Q: What are the two sequences?

A: The target is the ribosomal N-acetyltransferase YdaF from Exiguobacterium: MWGLRKSFPELATNRFTLRELEPRDARALYAILSTDEVMRYYGSDPLLAVYEAKNVIAYFKDQFQQGKAIRWAICDRSTDELVGTIGFHNWTPQYYRAEIGFEVARSHWRQGVAFEAATAVIEHGFNEFKFHRISALVAPENDGSNRLVQKLGFTKEGLLHDYAYSHGRFMDLTMYRLLRDEWLTKEDK

The starting minibinder, 86 residues long, is: SEELRKELLSILKNNGVKNYEKIKEIVKELMKLYVYEPGSRRMRELMKELTEAIDSIKDEKDKEEATKLMVRLFMPSAYSKGSKGS

Q: Where does the binder sit?

A: Its third and fourth helices lie against the target's helical stretch from Y51 to Q65, and its tail runs toward target Y42. All structures and shifts in binding described here come from computation, not experiment.

Q: The first mutant combines K48L, K68E, R72N and S86G. Binder K48 rests on target Y51, K68 hydrogen-bonds to Q65, R72 forms a salt bridge with D62, and S86 has no stable partner. What happens?

A: It scores far below the start, with no reliable pose. Losing positive charge near the target's acidic D62 may contribute.

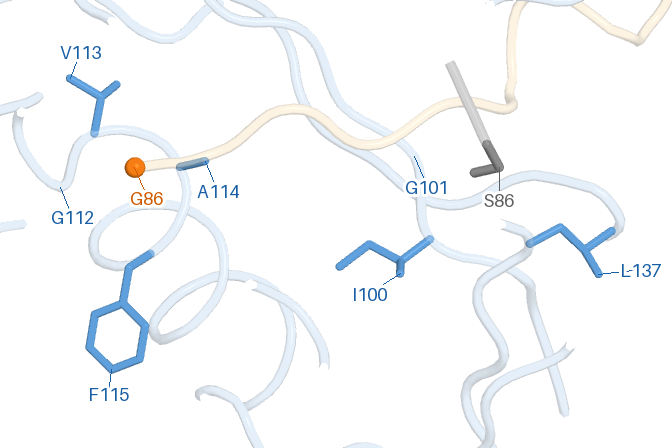
S86G overlaid on the earlier pose near target I100, G101 and L137, with the old side chain gray, the new orange and the target blue. Each close-up shows one of several predicted models, with close polar atoms joined by dashes; some don't hold up in repeat predictions, and the text doesn't count them.

Q: What about R44W, V71Y, A78L and G82L? Binder R44 pairs with target E52 and contacts P46, L48 and Y51. V71 sits against N55, A58 and Y59, while A78 and G82 graze S44 and Y42.

A: Predicted affinity falls sharply, and the placement is uncertain. Four larger side chains may crowd the interface, but none can be singled out.

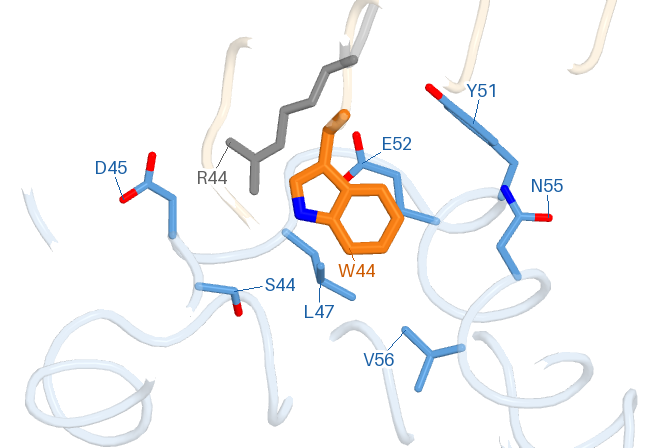
R44W beside target D45, Y51 and E52.

Q: And P76G with S83F? Binder P76, in helix 4, brushes target Y59, and S83, in the tail, brushes Y42, R71 and E103.

A: The predicted effect is positive, and this becomes the parent sequence. G76 still brushes Y59, while F83 packs against target L137. Binder R72 also gains target Q66, and Y79 gains F60. Burying the new ring plausibly helps, though glycine may contribute too.

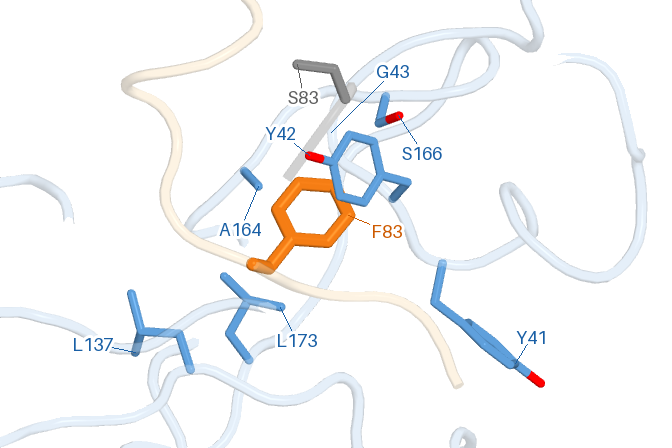
S83F near target Y42, L137 and L173, with the old binder overlaid on the new pose.

Q: Binder K68, in helix 4, now lies against target D62. What does K68L do?

A: It is predicted to be very harmful, leaving no dependable pose. Leucine probably suits this acidic, polar spot less well than a flexible, positive lysine.

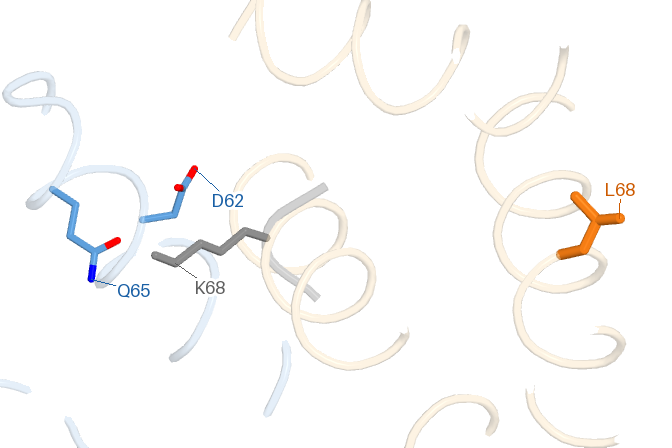
K68L overlaid on the earlier pose beside target D62 and Q65.

Q: What if R44L replaces the helix 3 arginine that engages target P46, L48, Y51 and E52?

A: The mutant scores below the parent sequence. Only the backbone hydrogen bond to Y51 survives, suggesting that arginine's reach and charge both matter.

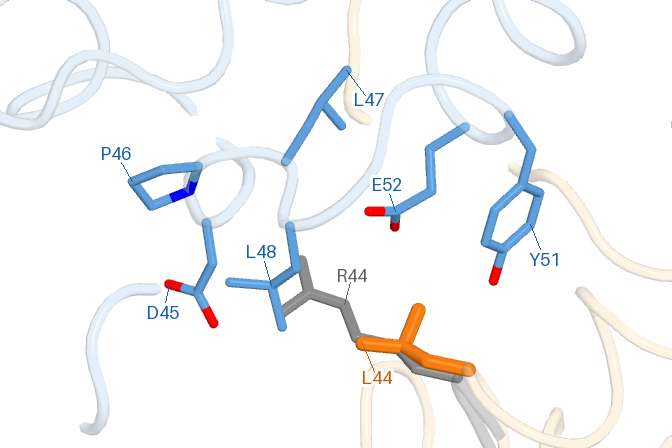
R44L beside target P46, L48, Y51 and E52.

Q: Take M70K, Y79A, F83V and K84R. Binder M70 grazes target N55, Y79 covers V56, Y59 and F60, F83 meets L137, and K84 meets Y42.

A: Predicted affinity drops steeply, and no pose is trustworthy. Removing two aromatic rings from hydrophobic patches is a plausible cause, though the changes are not separated.

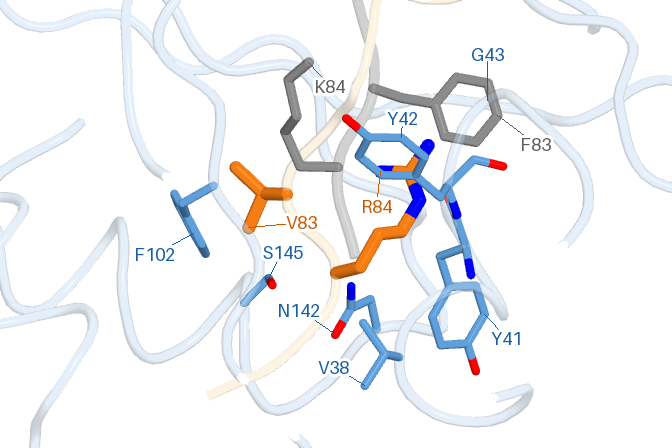
F83V and K84R overlaid on the earlier pose near target Y41, Y42 and F102.

Q: R44N puts a polar amide where the binder's arginine pairs with target E52. How does it fare?

A: The predicted effect is negative. Asparagine only grazes target Y51. Like leucine, it is shorter and uncharged, so polarity alone seems insufficient.

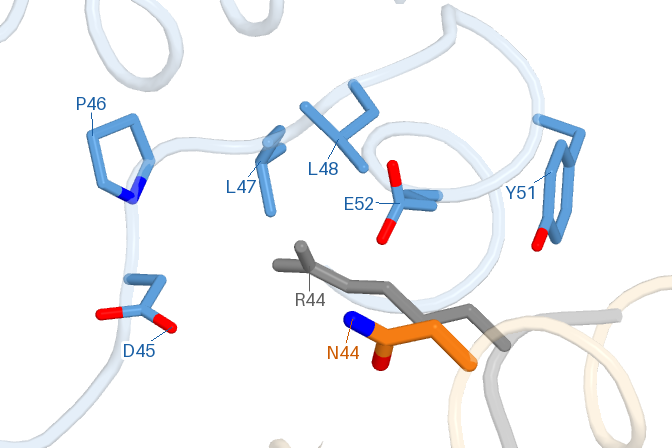
R44N beside target P46, Y51 and E52.

Q: And R44K, K48R, R72E and A78T together? The binder's two arginines pair with target E52 and D62, K48 lies on Y51, and A78 skims G43 and S44.

A: This scores below the parent sequence. K44 keeps target E52 and L48 but loses the hydrogen bonds to P46 and Y51. R48 still packs against Y51, and T78 skims S44. E72 hydrogen-bonds to Q66 but brings negative charge close to D62, a likely source of repulsion.

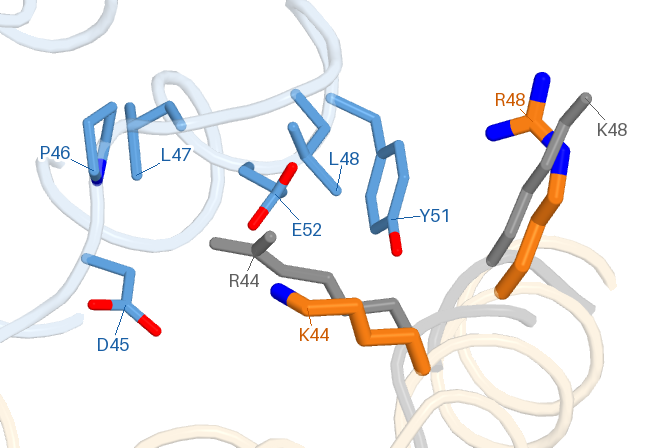
R44K and K48R near target L48, Y51 and E52.

Q: V71A trims the binder's helix 4 valine, which nestles among target N55, A58 and Y59. Does that matter?

A: It is predicted to be strongly harmful, and the pose becomes uncertain. Valine's branches probably fill a hollow that alanine cannot.

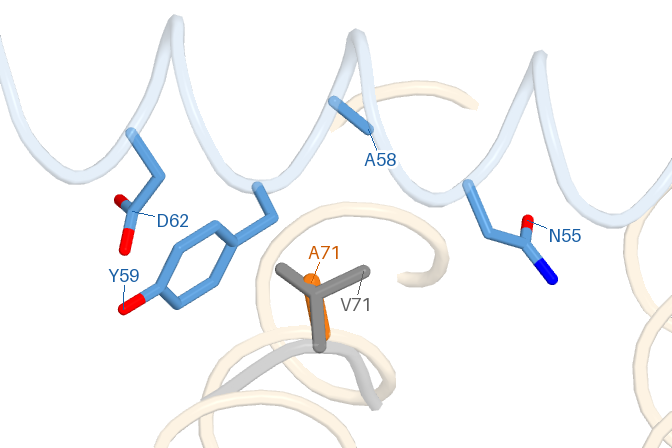
V71A beside target N55, A58 and Y59.

Q: What about R72M, where the binder's arginine pairs with target D62 and leans on Q66?

A: Predicted affinity falls. Methionine lies against D62 but cannot form a salt bridge, so length alone seems not to be enough.

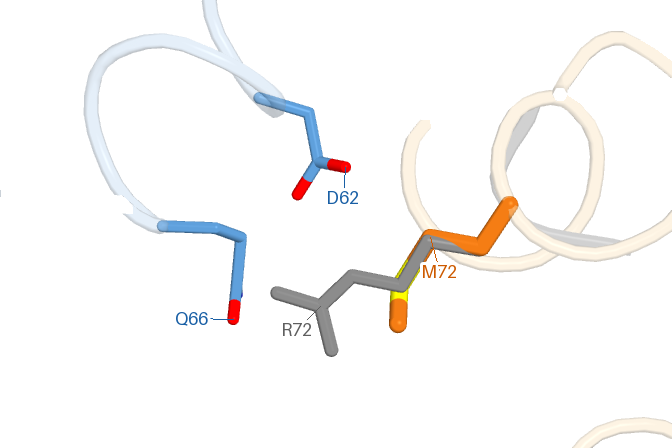
R72M beside target D62 and Q66.

Q: Consider K48F, R72Q, Y79W and F83S. Binder K48 touches target Y51, R72 touches D62 and Q66, Y79 touches V56, Y59 and F60, and F83 touches L137.

A: The set is predicted to be harmless but no improvement, so it is not kept. F48 stays on Y51, Q72 hydrogen-bonds to D62, and W79 adds target L33 and Y42. S83 only skims Y41 and L137, and binder K68, V71 and S86 each lose a partner. Gains and losses may cancel.

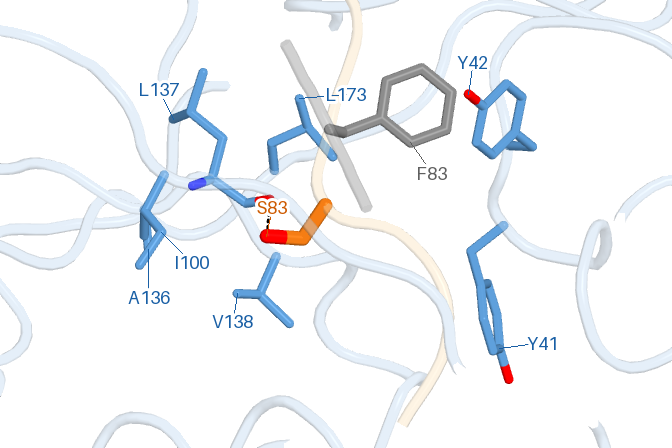
F83S near target Y41, Y42 and L137.

Q: How does R72H do in place of the binder's salt bridge to target D62?

A: It scores below the parent sequence. Histidine hydrogen-bonds to target D62 and Q66, but being mostly neutral, it probably cannot match a charged pair.

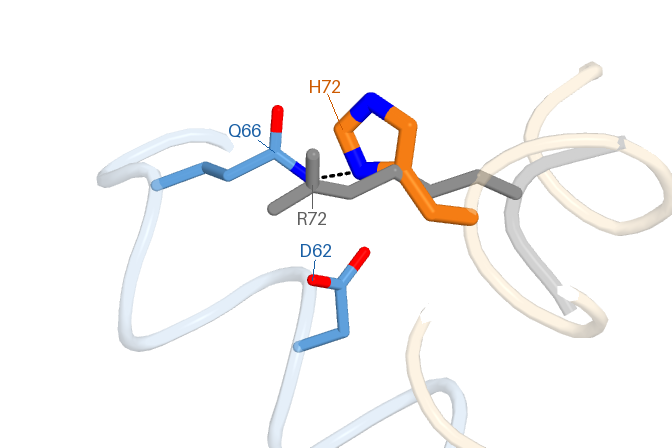
R72H beside target D62 and Q66.

Q: And K68R, V71S, R72K and Y79F? Binder K68 and R72 flank target D62, V71 meets N55, A58 and Y59, and Y79 meets V56, Y59 and F60.

A: The predicted effect is strongly negative, with no convincing pose. V71S is a suspect, since it shrinks the valine as alanine does, but the other changes may share the blame.

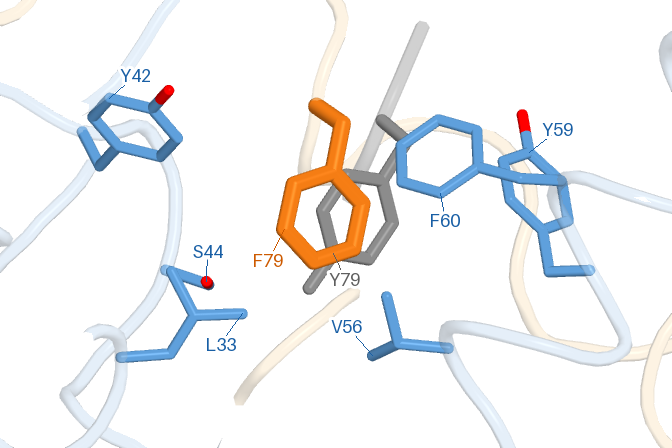
Y79F near target Y42, V56, Y59 and F60.

Q: What of R44E, D55L, K68M and R72H? Binder R44, D55 and R72 form salt bridges with target E52, K54 and D62, and K68 also touches D62.

A: The mutant scores far below the parent sequence and has no settled placement. It removes or reverses charges that complement the target, which probably explains the loss.

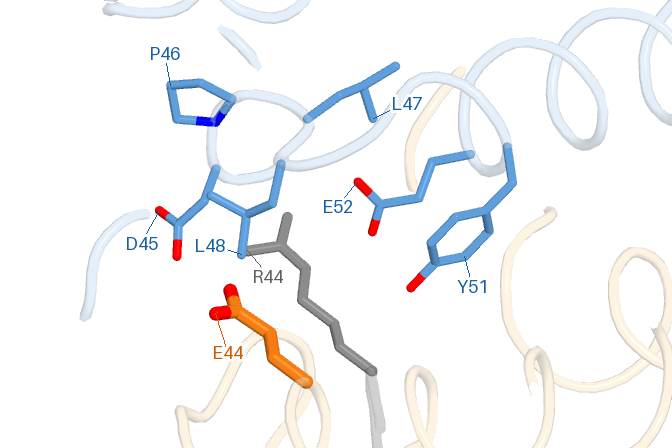
R44E beside target D45, Y51 and E52.

Q: Now K48F, A78L, K81P and K84R. Binder K48 contacts target Y51, A78 brushes G43 and S44, K81 brushes G43 and Y165, and K84 rests on Y42.

A: Together they are predicted to be helpful, giving a new parent sequence. F48 and R84 keep their predecessors' partners, L78 brushes S44, P81 has no steady contact, and binder S86 leaves target W109. These contacts do not explain the gain, though proline might stiffen the tail.

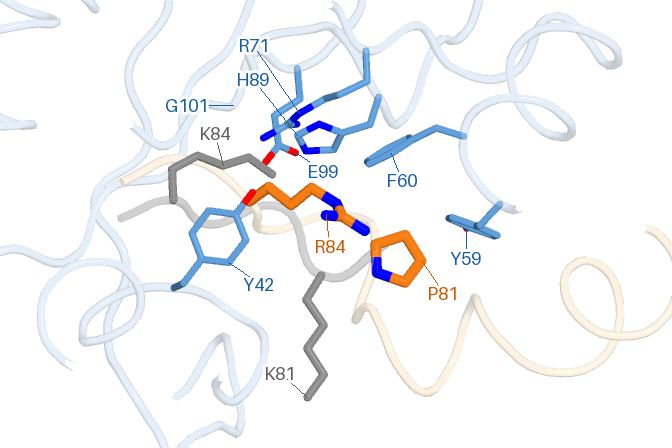
K84R and K81P near target Y42, F60 and H89.

Q: What does R84M do to the binder's tail arginine, which rests on target Y42?

A: Predicted affinity rises, and the change is kept. M84 enters a hydrophobic pocket of target I100, F102, A136, V138 and V149, and its backbone hydrogen-bonds to that of L137. Binder Y79 gains target L33, while P81 meets F60 and hydrogen-bonds through its backbone to target R71. An uncharged side chain probably lets the tail settle where burying arginine would be costly.

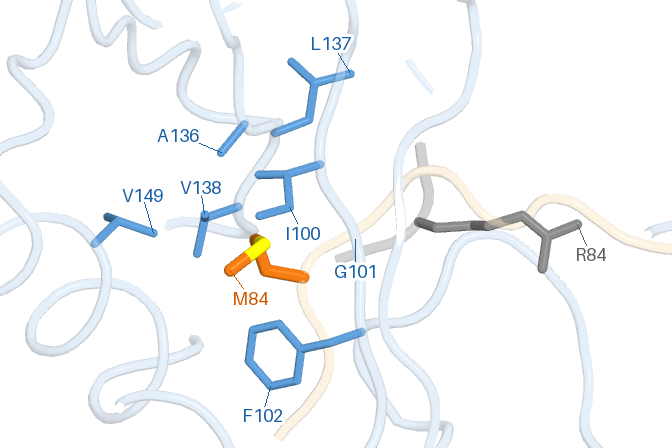
R84M among target I100, F102, V138 and V149, with the old binder overlaid on the new pose.

Q: And R72Y, at the binder arginine that contacts target D62 and Q66?

A: It is predicted to be very harmful. Tyrosine keeps Q66 but loses D62. Binder K68 also loses D62 and V71 loses target N55, although P81 gains a hydrogen bond to H89. Beyond removing the charge, the ring may unsettle helix 4.

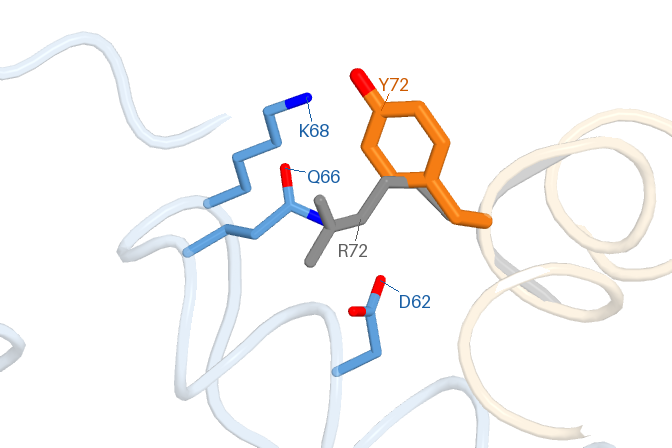
R72Y beside target D62, Q66 and K68.

Q: Which design is best overall?

A: The R84M mutant, which also carries K48F, P76G, A78L, K81P and S83F. It scores far above the start, with a confidently predicted interface: SEELRKELLSILKNNGVKNYEKIKEIVKELMKLYVYEPGSRRMRELMFELTEAIDSIKDEKDKEEATKLMVRLFMGSLYSPGFMGS

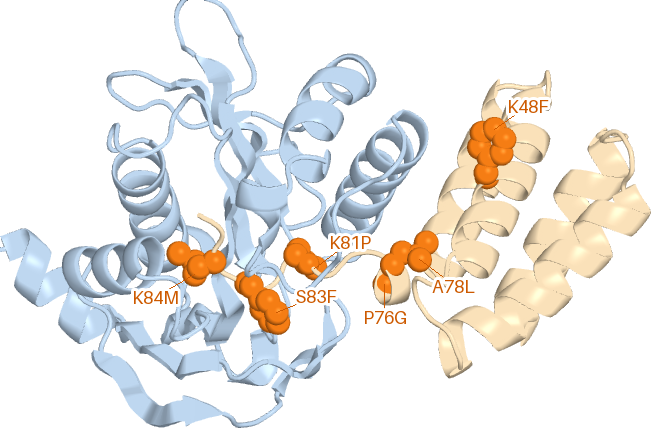
The final complex, with the target pale blue, the binder pale orange and side chains that differ from the start as orange spheres.

Q: What does this target want from a binder?

A: The predictions favor complementary charges along the helices: arginine at binder position 44 for target E52, arginine at 72 and lysine at 68 for D62. Binder D55 pairs with target K54, though it is never changed alone. Between these charges, binder V71 and M75 pack around target N55 and Y59.

In the tail, they favor methionine at 84 for the target's hydrophobic pocket and, on evidence from combined changes, aromatic rings at 79 and 83 for target F60 and L137. They disfavor shrinking binder V71, removing the positive charge at 44, 68 or 72, and placing an acid beside target D62.